# Side-chain replacements in a nanobody against an archaeal MoaD/ThiS protein

The starting design was a nanobody (VHH) modelled against a MoaD/ThiS family protein from a Euryarchaeota archaeon, with all three CDR loops and part of its framework touching the target.

Target sequence: MGMNKLKFTLKLFASFREAFGNSSVEYEMPEGSTAGDLVEEVLTTFPSLERFRGHVVVTINKQSVSPEIKVEEGDEVSILPPVSGG

Starting nanobody: QVQLVESGGGSVQAGGSLRLSCAASGYIFDIRYMAWFRQAPGKGDERVAVIYTRIGRANYADSVKGRFTISQDNAKNTVYLQMNSLKPEDTALYYCASYTGIGSEDSETNWGQGTQVTVSS

Predicted starting complex, target first:
């Protein structure tokens, strides 16, 4: 049943990869979910990532997006934490 | 496994209000979001509201926006649907769903039996 759910590829790096245990996962969220909803859910799910709040970049299909941009079915989404010295 | 039990349905005149409850039990720790759906006679299912239970954000169908409010009480593992300014077209079987898992391999949707709402003109 795909009723009102989105499925997309979530790519994970550094501490995010460590928290999820994978560099890439198929992620499900309700239709209408935004990049901001994704970040908030991830940070709430993994307390070890809380220190990155306000400091991550989300890309959808390799384009940086603001938090209110909606994720769509089949997107490739990345959460990019800040890099020290970078 | 998650069990969902709805309550609060009934009959009301147009313009009235009702509050539905959906109590979750069982393997509730994996629930990521919960939703209210409705099925009107002769129509397909419509998701009227969803709440991201871990963060508290809610989204609504355009048909109910401004009239319905979804909320949660995590101490009771219950979500609510406050329905105001009810119209005859809101008449439907209302049922809740819960969604678990992070990836599609682990995901599971659980459905309640539903509670009938009838709005008379």
């Amino acid at each position: 049943m795909g009723m009102n759910k989105l499925k997309f590829t979530l790519k994970l790096f550094a501490s995010f990869r460590e928290a999820f245990g994978n560099s890439s996962v198929e992620y499900e969220m309700p239709e209408g979910s935004t990049a901001g909803d994704l970040v908030e859910e991830v940070l709430t799910t993994f307390p070890s990532l809380e220190r990155f709040r306000g400091h991550v970049v989300v890309t959808i299909n390799k384009q940086s997006v603001s938090p209110e941009i909606k994720v769509e079915e089949g997107d490739e989404v990345s959460i990019l934490p800040p890099v020290s010295g970078g | 496994q998650v069990q969902l039990v709805e309550s609060g349905g009934g009959s009301v005149q147009a313009g009235g209000s009702l509050r539905l409850s959906c109590a979750a039990s069982g393997y509730i720790f994996d629930i990521r979001y919960m939703a209210w759906f409705r099925q009107a006679p002769g129509k397909g299912d419509e998701r009227v509201a969803v709440i991201y239970t871990r963060i508290g954000r809610a989204n609504y169908a355009d048909s109910v926006k401004g009239r319905f409010t979804i909320s949660q009480d995590n101490a009771k593992n219950t979500v609510y649907l406050q329905m105001n300014s009810l119209k005859p077209e809101d008449t439907a079987l209302y049922y809740c769903a819960s969604y678990t898992g992070i990836g599609s391999e682990d995901s599971e949707t659980n459905w309640g039996q539903g509670t009938q709402v009838t709005v008379s003109s």

Residues are numbered sequentially along each chain, not by an antibody scheme. CDR1 lay against the target strand running from Val25 to Pro30. CDR2 covered the end of that strand and the helix carrying the acidic Asp37, Glu40 and Glu41. CDR3 reached target Lys5, Phe20, Tyr27 and Glu28, while the framework met the target's N-terminal loop at Met3 and Asn4.

All structures and outcomes here were computed rather than measured, each effect reflecting how a structure prediction model rated the interface. Each candidate was made from, and compared with, the current lead, meaning the best design up to that point.

## 1. Tyr52Thr

Binder Tyr52, in CDR2, rested against target Met29, Pro30, Ser33 and Asp37 and hydrogen-bonded to Ser33. With threonine in its place, computed binding went down sharply. The model could not place this candidate with confidence, but a short, branched side chain probably left too much of the Met29 and Pro30 surface uncovered.

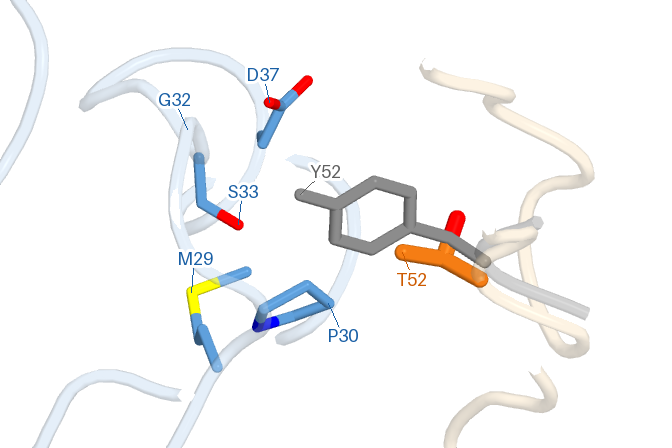
Tyr52Thr is shown with the old side chain in gray, the new one in orange, and target Met29, Pro30, Ser33 and Asp37 in blue. Each close-up shows one of several predicted models, with close polar atoms joined by dashes; the text follows the consensus of the predictions, so the two can differ.

## 2. Arg32Phe

In CDR1, Arg32 lay against target Tyr27, hydrogen-bonded to the backbone of Glu28 and formed a salt bridge with Glu41. Its replacement by phenylalanine was predicted to diminish binding greatly, and no reliable complex emerged. A phenyl ring might pair with Tyr27, but it could supply neither polar interaction.

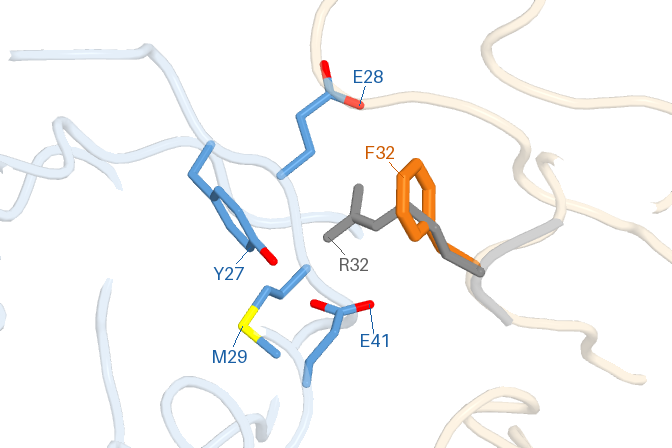
Arg32Phe is laid onto the earlier design's pose, beside target Tyr27, Glu28, Met29 and Glu41.

## 3. Arg32Ser

The same arginine, which linked the target's strand to its helix, was changed to a small, polar serine. This candidate scored far below the starting design, and its placement was uncertain. Serine can form hydrogen bonds, but it presumably lacked the reach to connect the Glu28 backbone with Glu41.

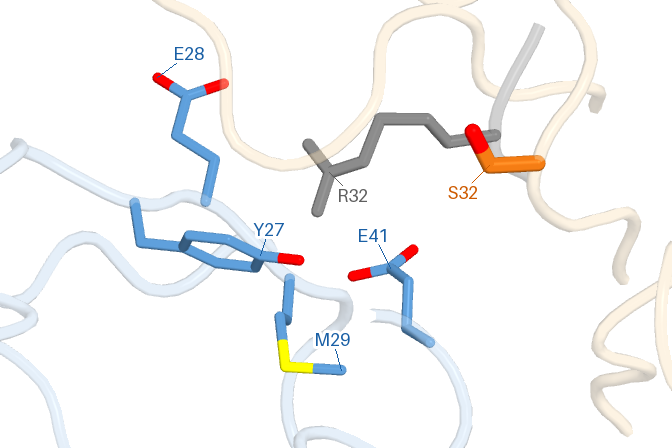
Arg32Ser appears with target Tyr27, Glu28, Met29 and Glu41.

## 4. Tyr52Leu

Leucine replaced binder Tyr52, removing the ring that covered target Met29 and Pro30 along with its hydroxyl near Ser33. The modelled interaction got stronger, and this candidate became the current lead.

Leu52 still touched Met29, Pro30 and Asp37 but gave up Ser33, so that hydrogen bond was dispensable. Elsewhere, binder Tyr33 gained contact with target Lys5, and binder Ile55 with target Asp37 and Glu41. Leucine probably offered the nonpolar reach that threonine lacked, while letting its neighbours settle closer than tyrosine had.

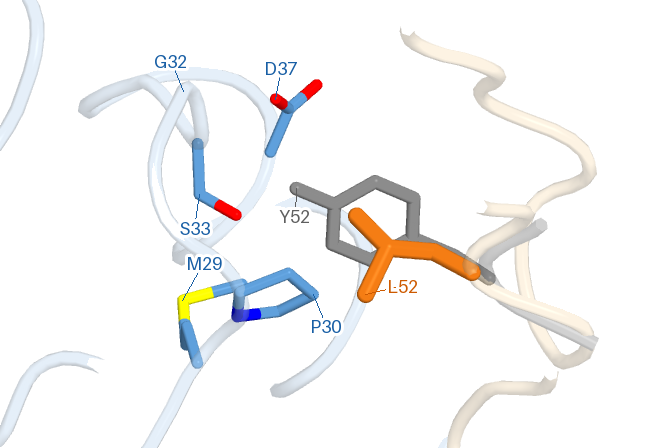
Tyr52Leu is drawn among target Met29, Pro30, Gly32, Ser33 and Asp37.

## 5. Arg32Ile

With Leu52 in place, isoleucine was substituted for binder Arg32, which still engaged target Tyr27, Glu28 and Glu41. By the model, the result was much less likely to bind, and it had no dependable pose. A branched hydrocarbon would have had nothing to offer the backbone or the carboxylate that arginine had paired with.

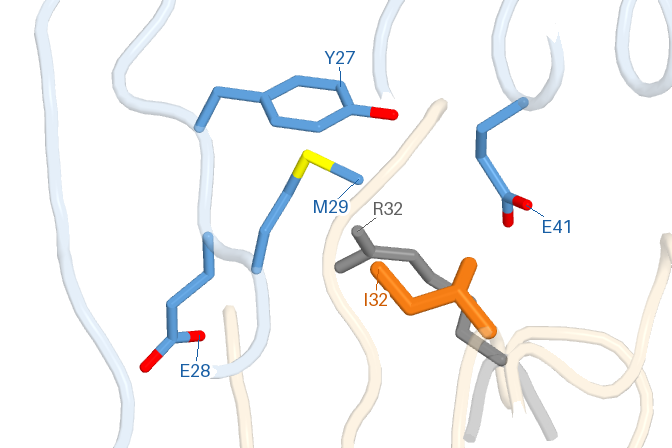
Target Tyr27, Glu28, Met29 and Glu41 surround Arg32Ile.

## 6. Arg32Ser

Serine was tried again for the arginine spanning target Tyr27, Glu28 and Glu41, now in the Leu52 background. Computed binding fell steeply, and the model did not settle on an arrangement. The change in CDR2 had evidently not reduced the dependence on this CDR1 residue.

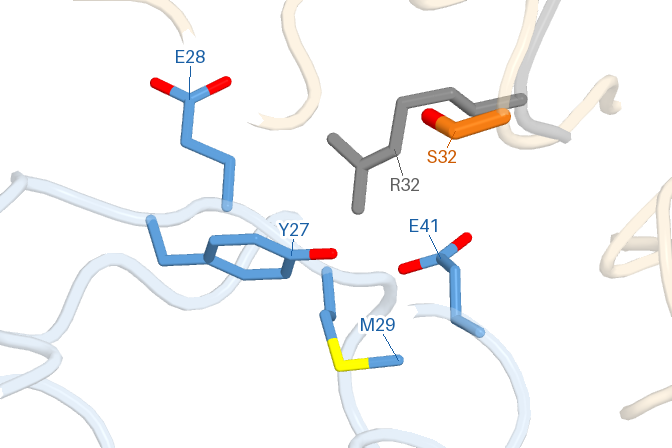
Arg32Ser is seen next to target Tyr27, Glu28, Met29 and Glu41.

## 7. Arg32Lys

Lysine at binder position 32 preserved a long chain like the one lying on target Tyr27, and a positive charge like the one paired with Glu41. The candidate scored far below the current lead and could not be docked with confidence.

Charge alone therefore seemed insufficient. Arginine ends in a flat guanidinium group that can lie on a ring while donating hydrogen bonds in several directions, a geometry that lysine's compact amine probably could not reproduce.

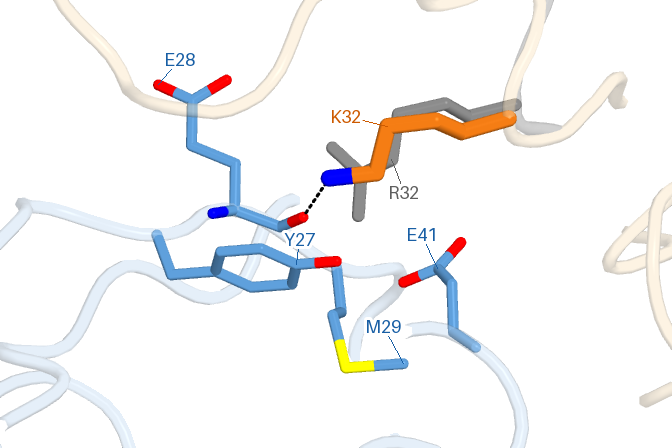
Arg32Lys is pictured with target Tyr27, Glu28, Met29 and Glu41.

## 8. Tyr33Phe

Binder Tyr33, in CDR1, touched target Lys5, Met29 and Pro30, and the change to phenylalanine removed only its hydroxyl. This replacement was predicted to boost binding greatly, making Tyr33Phe/Tyr52Leu the current lead.

Phe33 kept those partners and added target Met3, while framework Phe37 picked up target Met1. Methionine, proline and the hydrocarbon stem of lysine made a largely nonpolar setting. Burying a hydroxyl without a partner costs its hydrogen bonds to water, which may explain the preference for a bare ring.

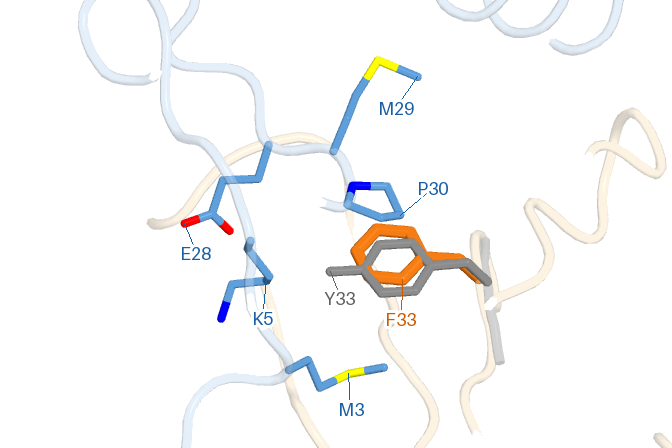
Tyr33Phe is shown among target Met3, Lys5, Glu28, Met29 and Pro30.

## 9. Ile102Leu

Ile102 in CDR3, which in the current lead leaned on target Tyr27, was exchanged for its isomer leucine. Computed binding stayed about the same, and isoleucine was retained. Leu102 touched target Phe20 and Phe46 instead, and binder Ser104 gained contact with target Glu28. One set of aromatic contacts was apparently traded for another of similar value.

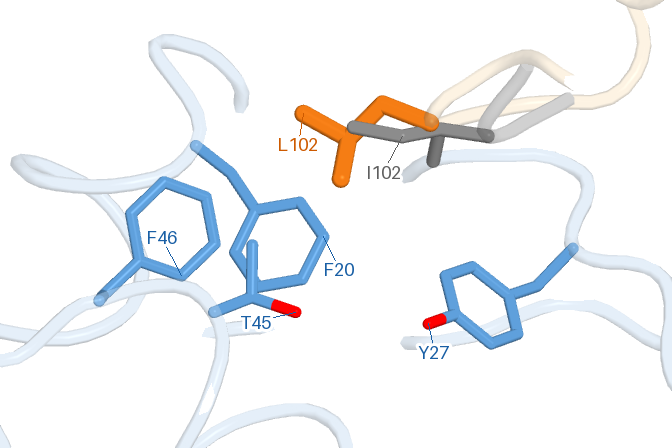
Ile102Leu appears with target Phe20, Tyr27, Thr45 and Phe46.

## 10. Arg32Asn

Asparagine put a neutral amide where binder Arg32 had bonded to the target's Glu28 backbone and Glu41 side chain. The modelled interaction got much weaker, leaving no trustworthy structure to inspect. Although an amide donates hydrogen bonds, this one was probably too short for the site and could not form a salt bridge.

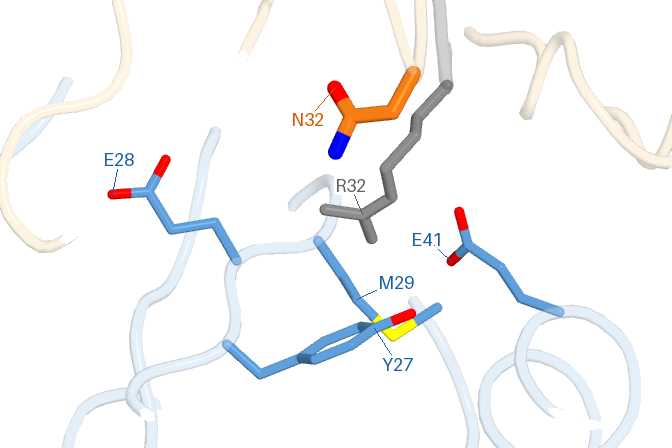
Arg32Asn is drawn beside target Tyr27, Glu28, Met29 and Glu41.

## 11. Arg32Val

Valine, small and hydrophobic, replaced the binder arginine that stretched past target Tyr27 to Glu41. The model judged this candidate far less likely to bind and was unsure where it sat. Like isoleucine, valine presumably lacked both the length and the polar tip used at this position.

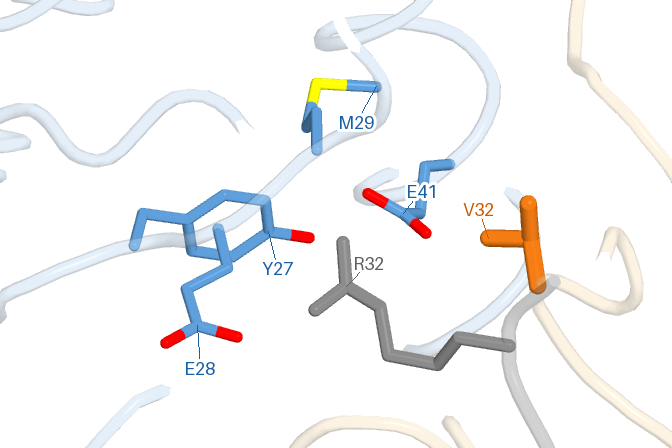
Target Tyr27, Glu28, Met29 and Glu41 frame Arg32Val.

## 12. Ile55Tyr

Ile55 in CDR2 sat along the target helix, against Asp37, Glu40 and Glu41. When it became tyrosine, computed binding dropped by a wide margin. Tyr55 kept only the contact with Glu40, and framework Arg47 no longer rested on target Asn4. The long, rigid ring probably fitted the helix surface less closely than the compact isoleucine.

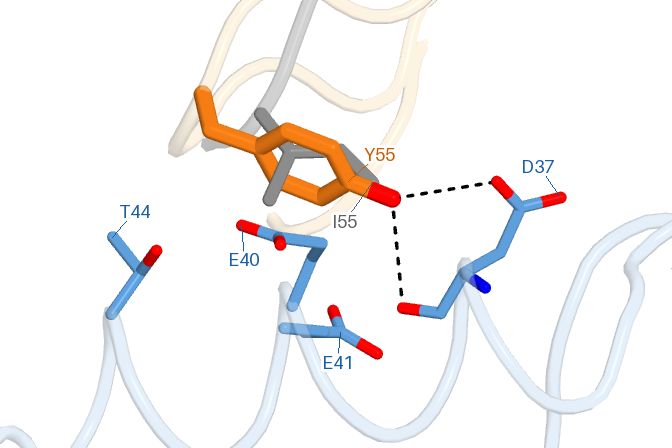
Ile55Tyr is shown with target Asp37, Glu40, Glu41 and Thr44.

## 13. Arg57Lys

Lysine replaced Arg57 in CDR2, which lay against target Asp37 and formed a salt bridge with it. The candidate scored about level with the current lead and was not carried forward.

Lys57 kept the salt bridge. In the framework, Trp111 gained contact with target Gly2, while Phe37 lost target Met1. Unlike position 32, this site seemed to ask mainly for a positive charge.

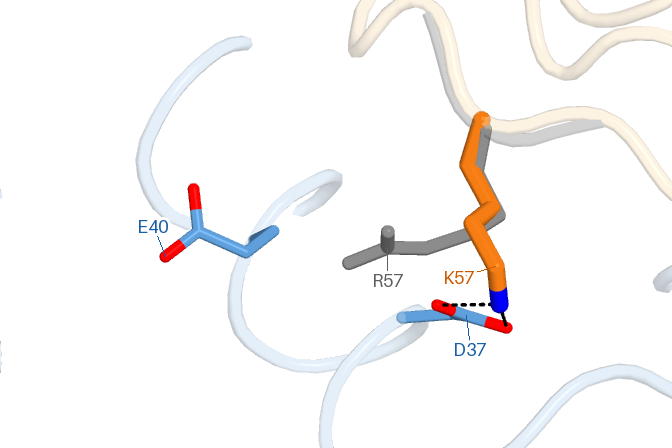
Arg57Lys is seen with target Asp37 and Glu40.

## 14. Ser104Arg

Ser104 in CDR3, which only grazed target Glu26, was replaced by the much longer arginine. The modelled interaction was essentially unchanged, so serine stayed. Arg104 made only marginal contact with target Val25 and Glu26 and formed no salt bridge. Merely placing a positive charge near an acid apparently added little.

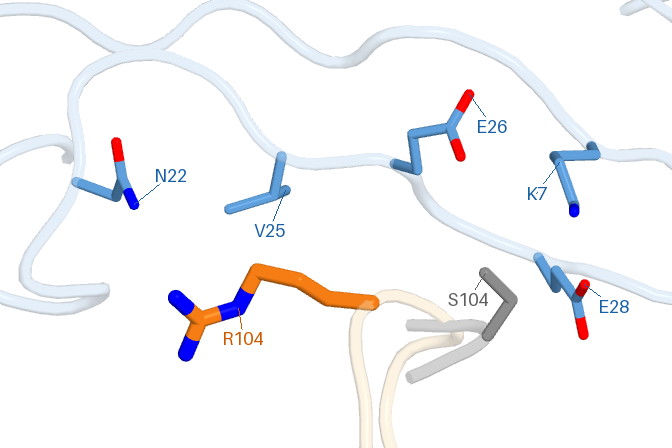
Ser104Arg appears alongside target Lys7, Asn22, Val25, Glu26 and Glu28.

## 15. Thr109Asp

In the current lead, Thr109 of CDR3 touched target Met3, and its replacement by aspartate introduced a negative charge. Computed binding went up, and Tyr33Phe/Tyr52Leu/Thr109Asp became the current lead.

Asp109 kept the Met3 contact and formed a salt bridge with target Lys5, while binder Ser104 came against target Glu28. The new charge pair, made with little change in side-chain size, was the likely source of the gain.

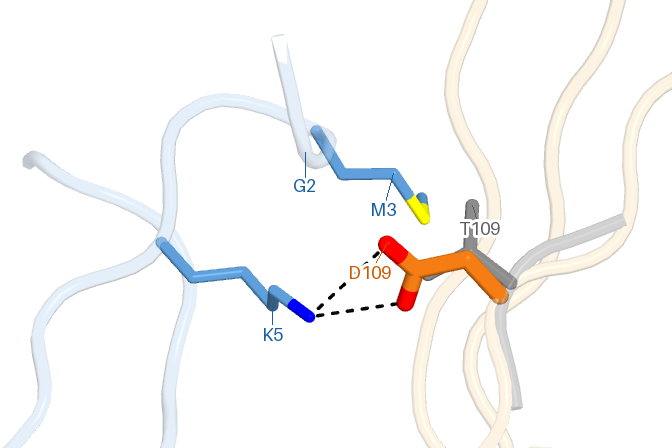
Thr109Asp is drawn with target Gly2, Met3 and Lys5.

## 16. Ser98Phe

Ser98, at the base of CDR3, made only glancing contact with target Met3. Putting phenylalanine there was predicted to diminish binding severely.

Phe98 still only brushed Met3, and the losses lay elsewhere. Binder Arg32 lost a hydrogen bond it had by then acquired to target Tyr27, binder Ile102 lost contact with target Phe20, and the backbone hydrogen bond between binder Ser104 and target Glu26 disappeared. The added bulk may have shifted CDR3 and its surroundings.

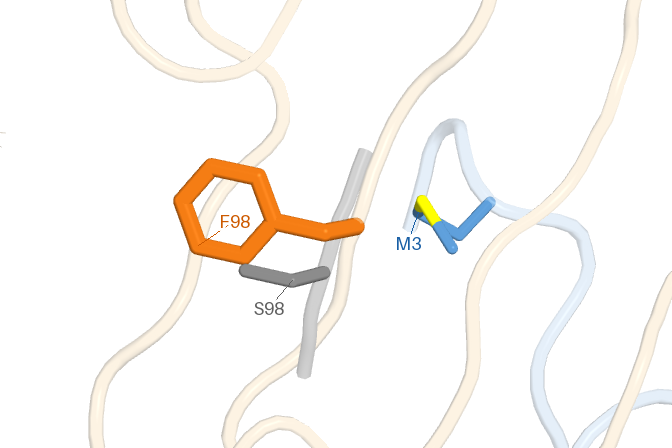
Ser98Phe is pictured near target Met3.

## 17. Arg32Tyr

Binder Arg32 now both lay on and hydrogen-bonded to target Tyr27, besides holding the Glu28 backbone and Glu41. Tyrosine in its place offered a flat ring together with a hydrogen-bond donor. The candidate scored far below the current lead, with no convincing binding mode. A neutral hydroxyl probably could not stand in for the charged guanidinium group.

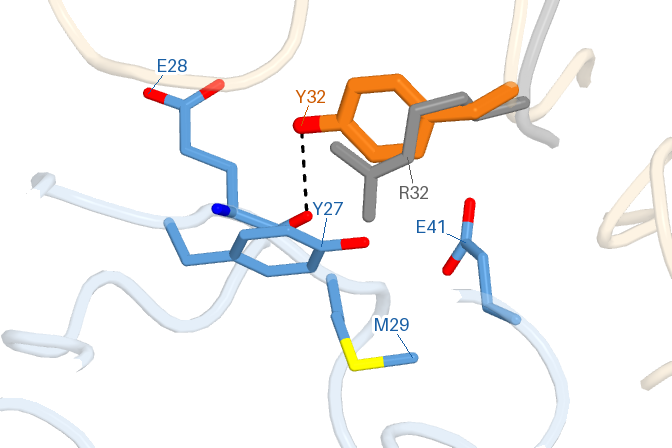
Arg32Tyr is shown beside target Tyr27, Glu28, Met29 and Glu41.

## 18. Ser98Glu

Glutamate, flexible and negatively charged, replaced binder Ser98 at the fringe of target Met3. The modelled interaction became far weaker.

Glu98 hardly reached Met3 either. The hydrogen bond from binder Arg32 to target Tyr27 was lost, and target Glu28 lost its contact with binder Ser104 and its hydrogen bond with binder Ser107. Since both a nonpolar and a charged replacement disturbed other residues, the position probably needed a small side chain.

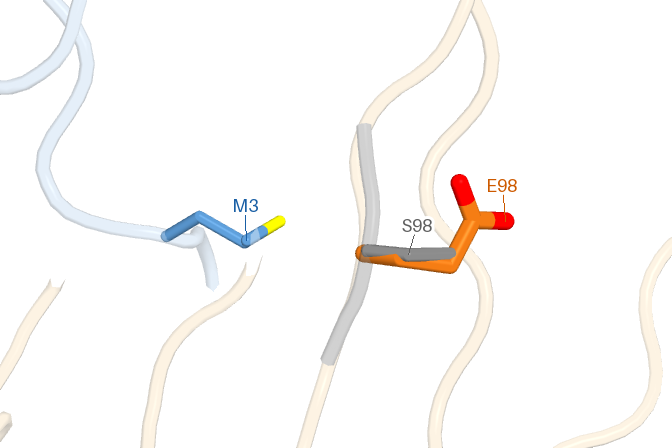
Ser98Glu appears with target Met3.

## 19. Phe33Tyr

This replacement returned the hydroxyl to binder Phe33, whose ring sat among target Met3, Lys5, Met29 and Pro30. By the model, the candidate was much less likely to bind, and phenylalanine was kept.

Tyr33 touched the same residues, so its own contacts did not explain the drop. However, binder Arg47 lost its hydrogen bond to the target's Met3 backbone, binder Tyr99 came away from Met3, and binder Ser104 from target Glu28. The hydroxyl may have unsettled the target's N-terminal loop, consistent with candidate 8.

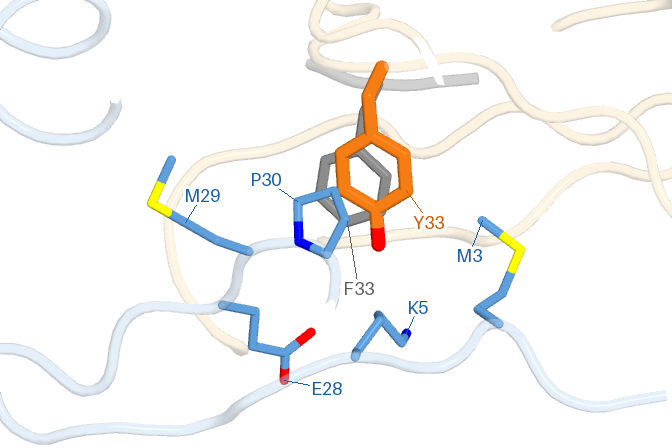
Phe33Tyr is drawn among target Met3, Lys5, Glu28, Met29 and Pro30.

## The resulting design

The best design overall was candidate 15, Tyr33Phe/Tyr52Leu/Thr109Asp. It scored far above the starting nanobody, and its interface was predicted with confidence.

Final sequence: QVQLVESGGGSVQAGGSLRLSCAASGYIFDIRFMAWFRQAPGKGDERVAVILTRIGRANYADSVKGRFTISQDNAKNTVYLQMNSLKPEDTALYYCASYTGIGSEDSEDNWGQGTQVTVSS

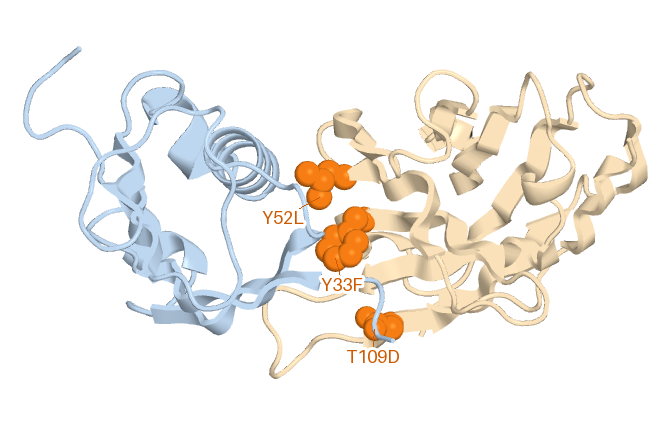
The whole final complex is shown with the target in pale blue, the binder in pale orange, and the side chains that differ from the start as orange spheres.

## What this target wants from a binder

The predictions most consistently favored arginine at binder position 32, where it joined target Tyr27 and the Glu28 backbone to Glu41. Every alternative tried, including lysine, sharply lowered computed binding.

Over target Met29 and Pro30, the model preferred well-fitted nonpolar side chains: phenylalanine at binder position 33, which also reached target Met3, and leucine at 52. Along the target helix it favored isoleucine over tyrosine at binder position 55. Position 102 accepted either isoleucine or leucine against the target's aromatic residues.

Around this core, the predictions favored charges with a definite partner, namely aspartate at binder position 109 for target Lys5, and arginine or lysine at 57 for target Asp37. An unpaired arginine at 104 brought no predicted benefit.

By the model, the binder changes to avoid were replacing Arg32, putting tyrosine at 33 or 55, shrinking 52 to threonine, and enlarging Ser98, which seemed to support the interface while scarcely touching the target itself.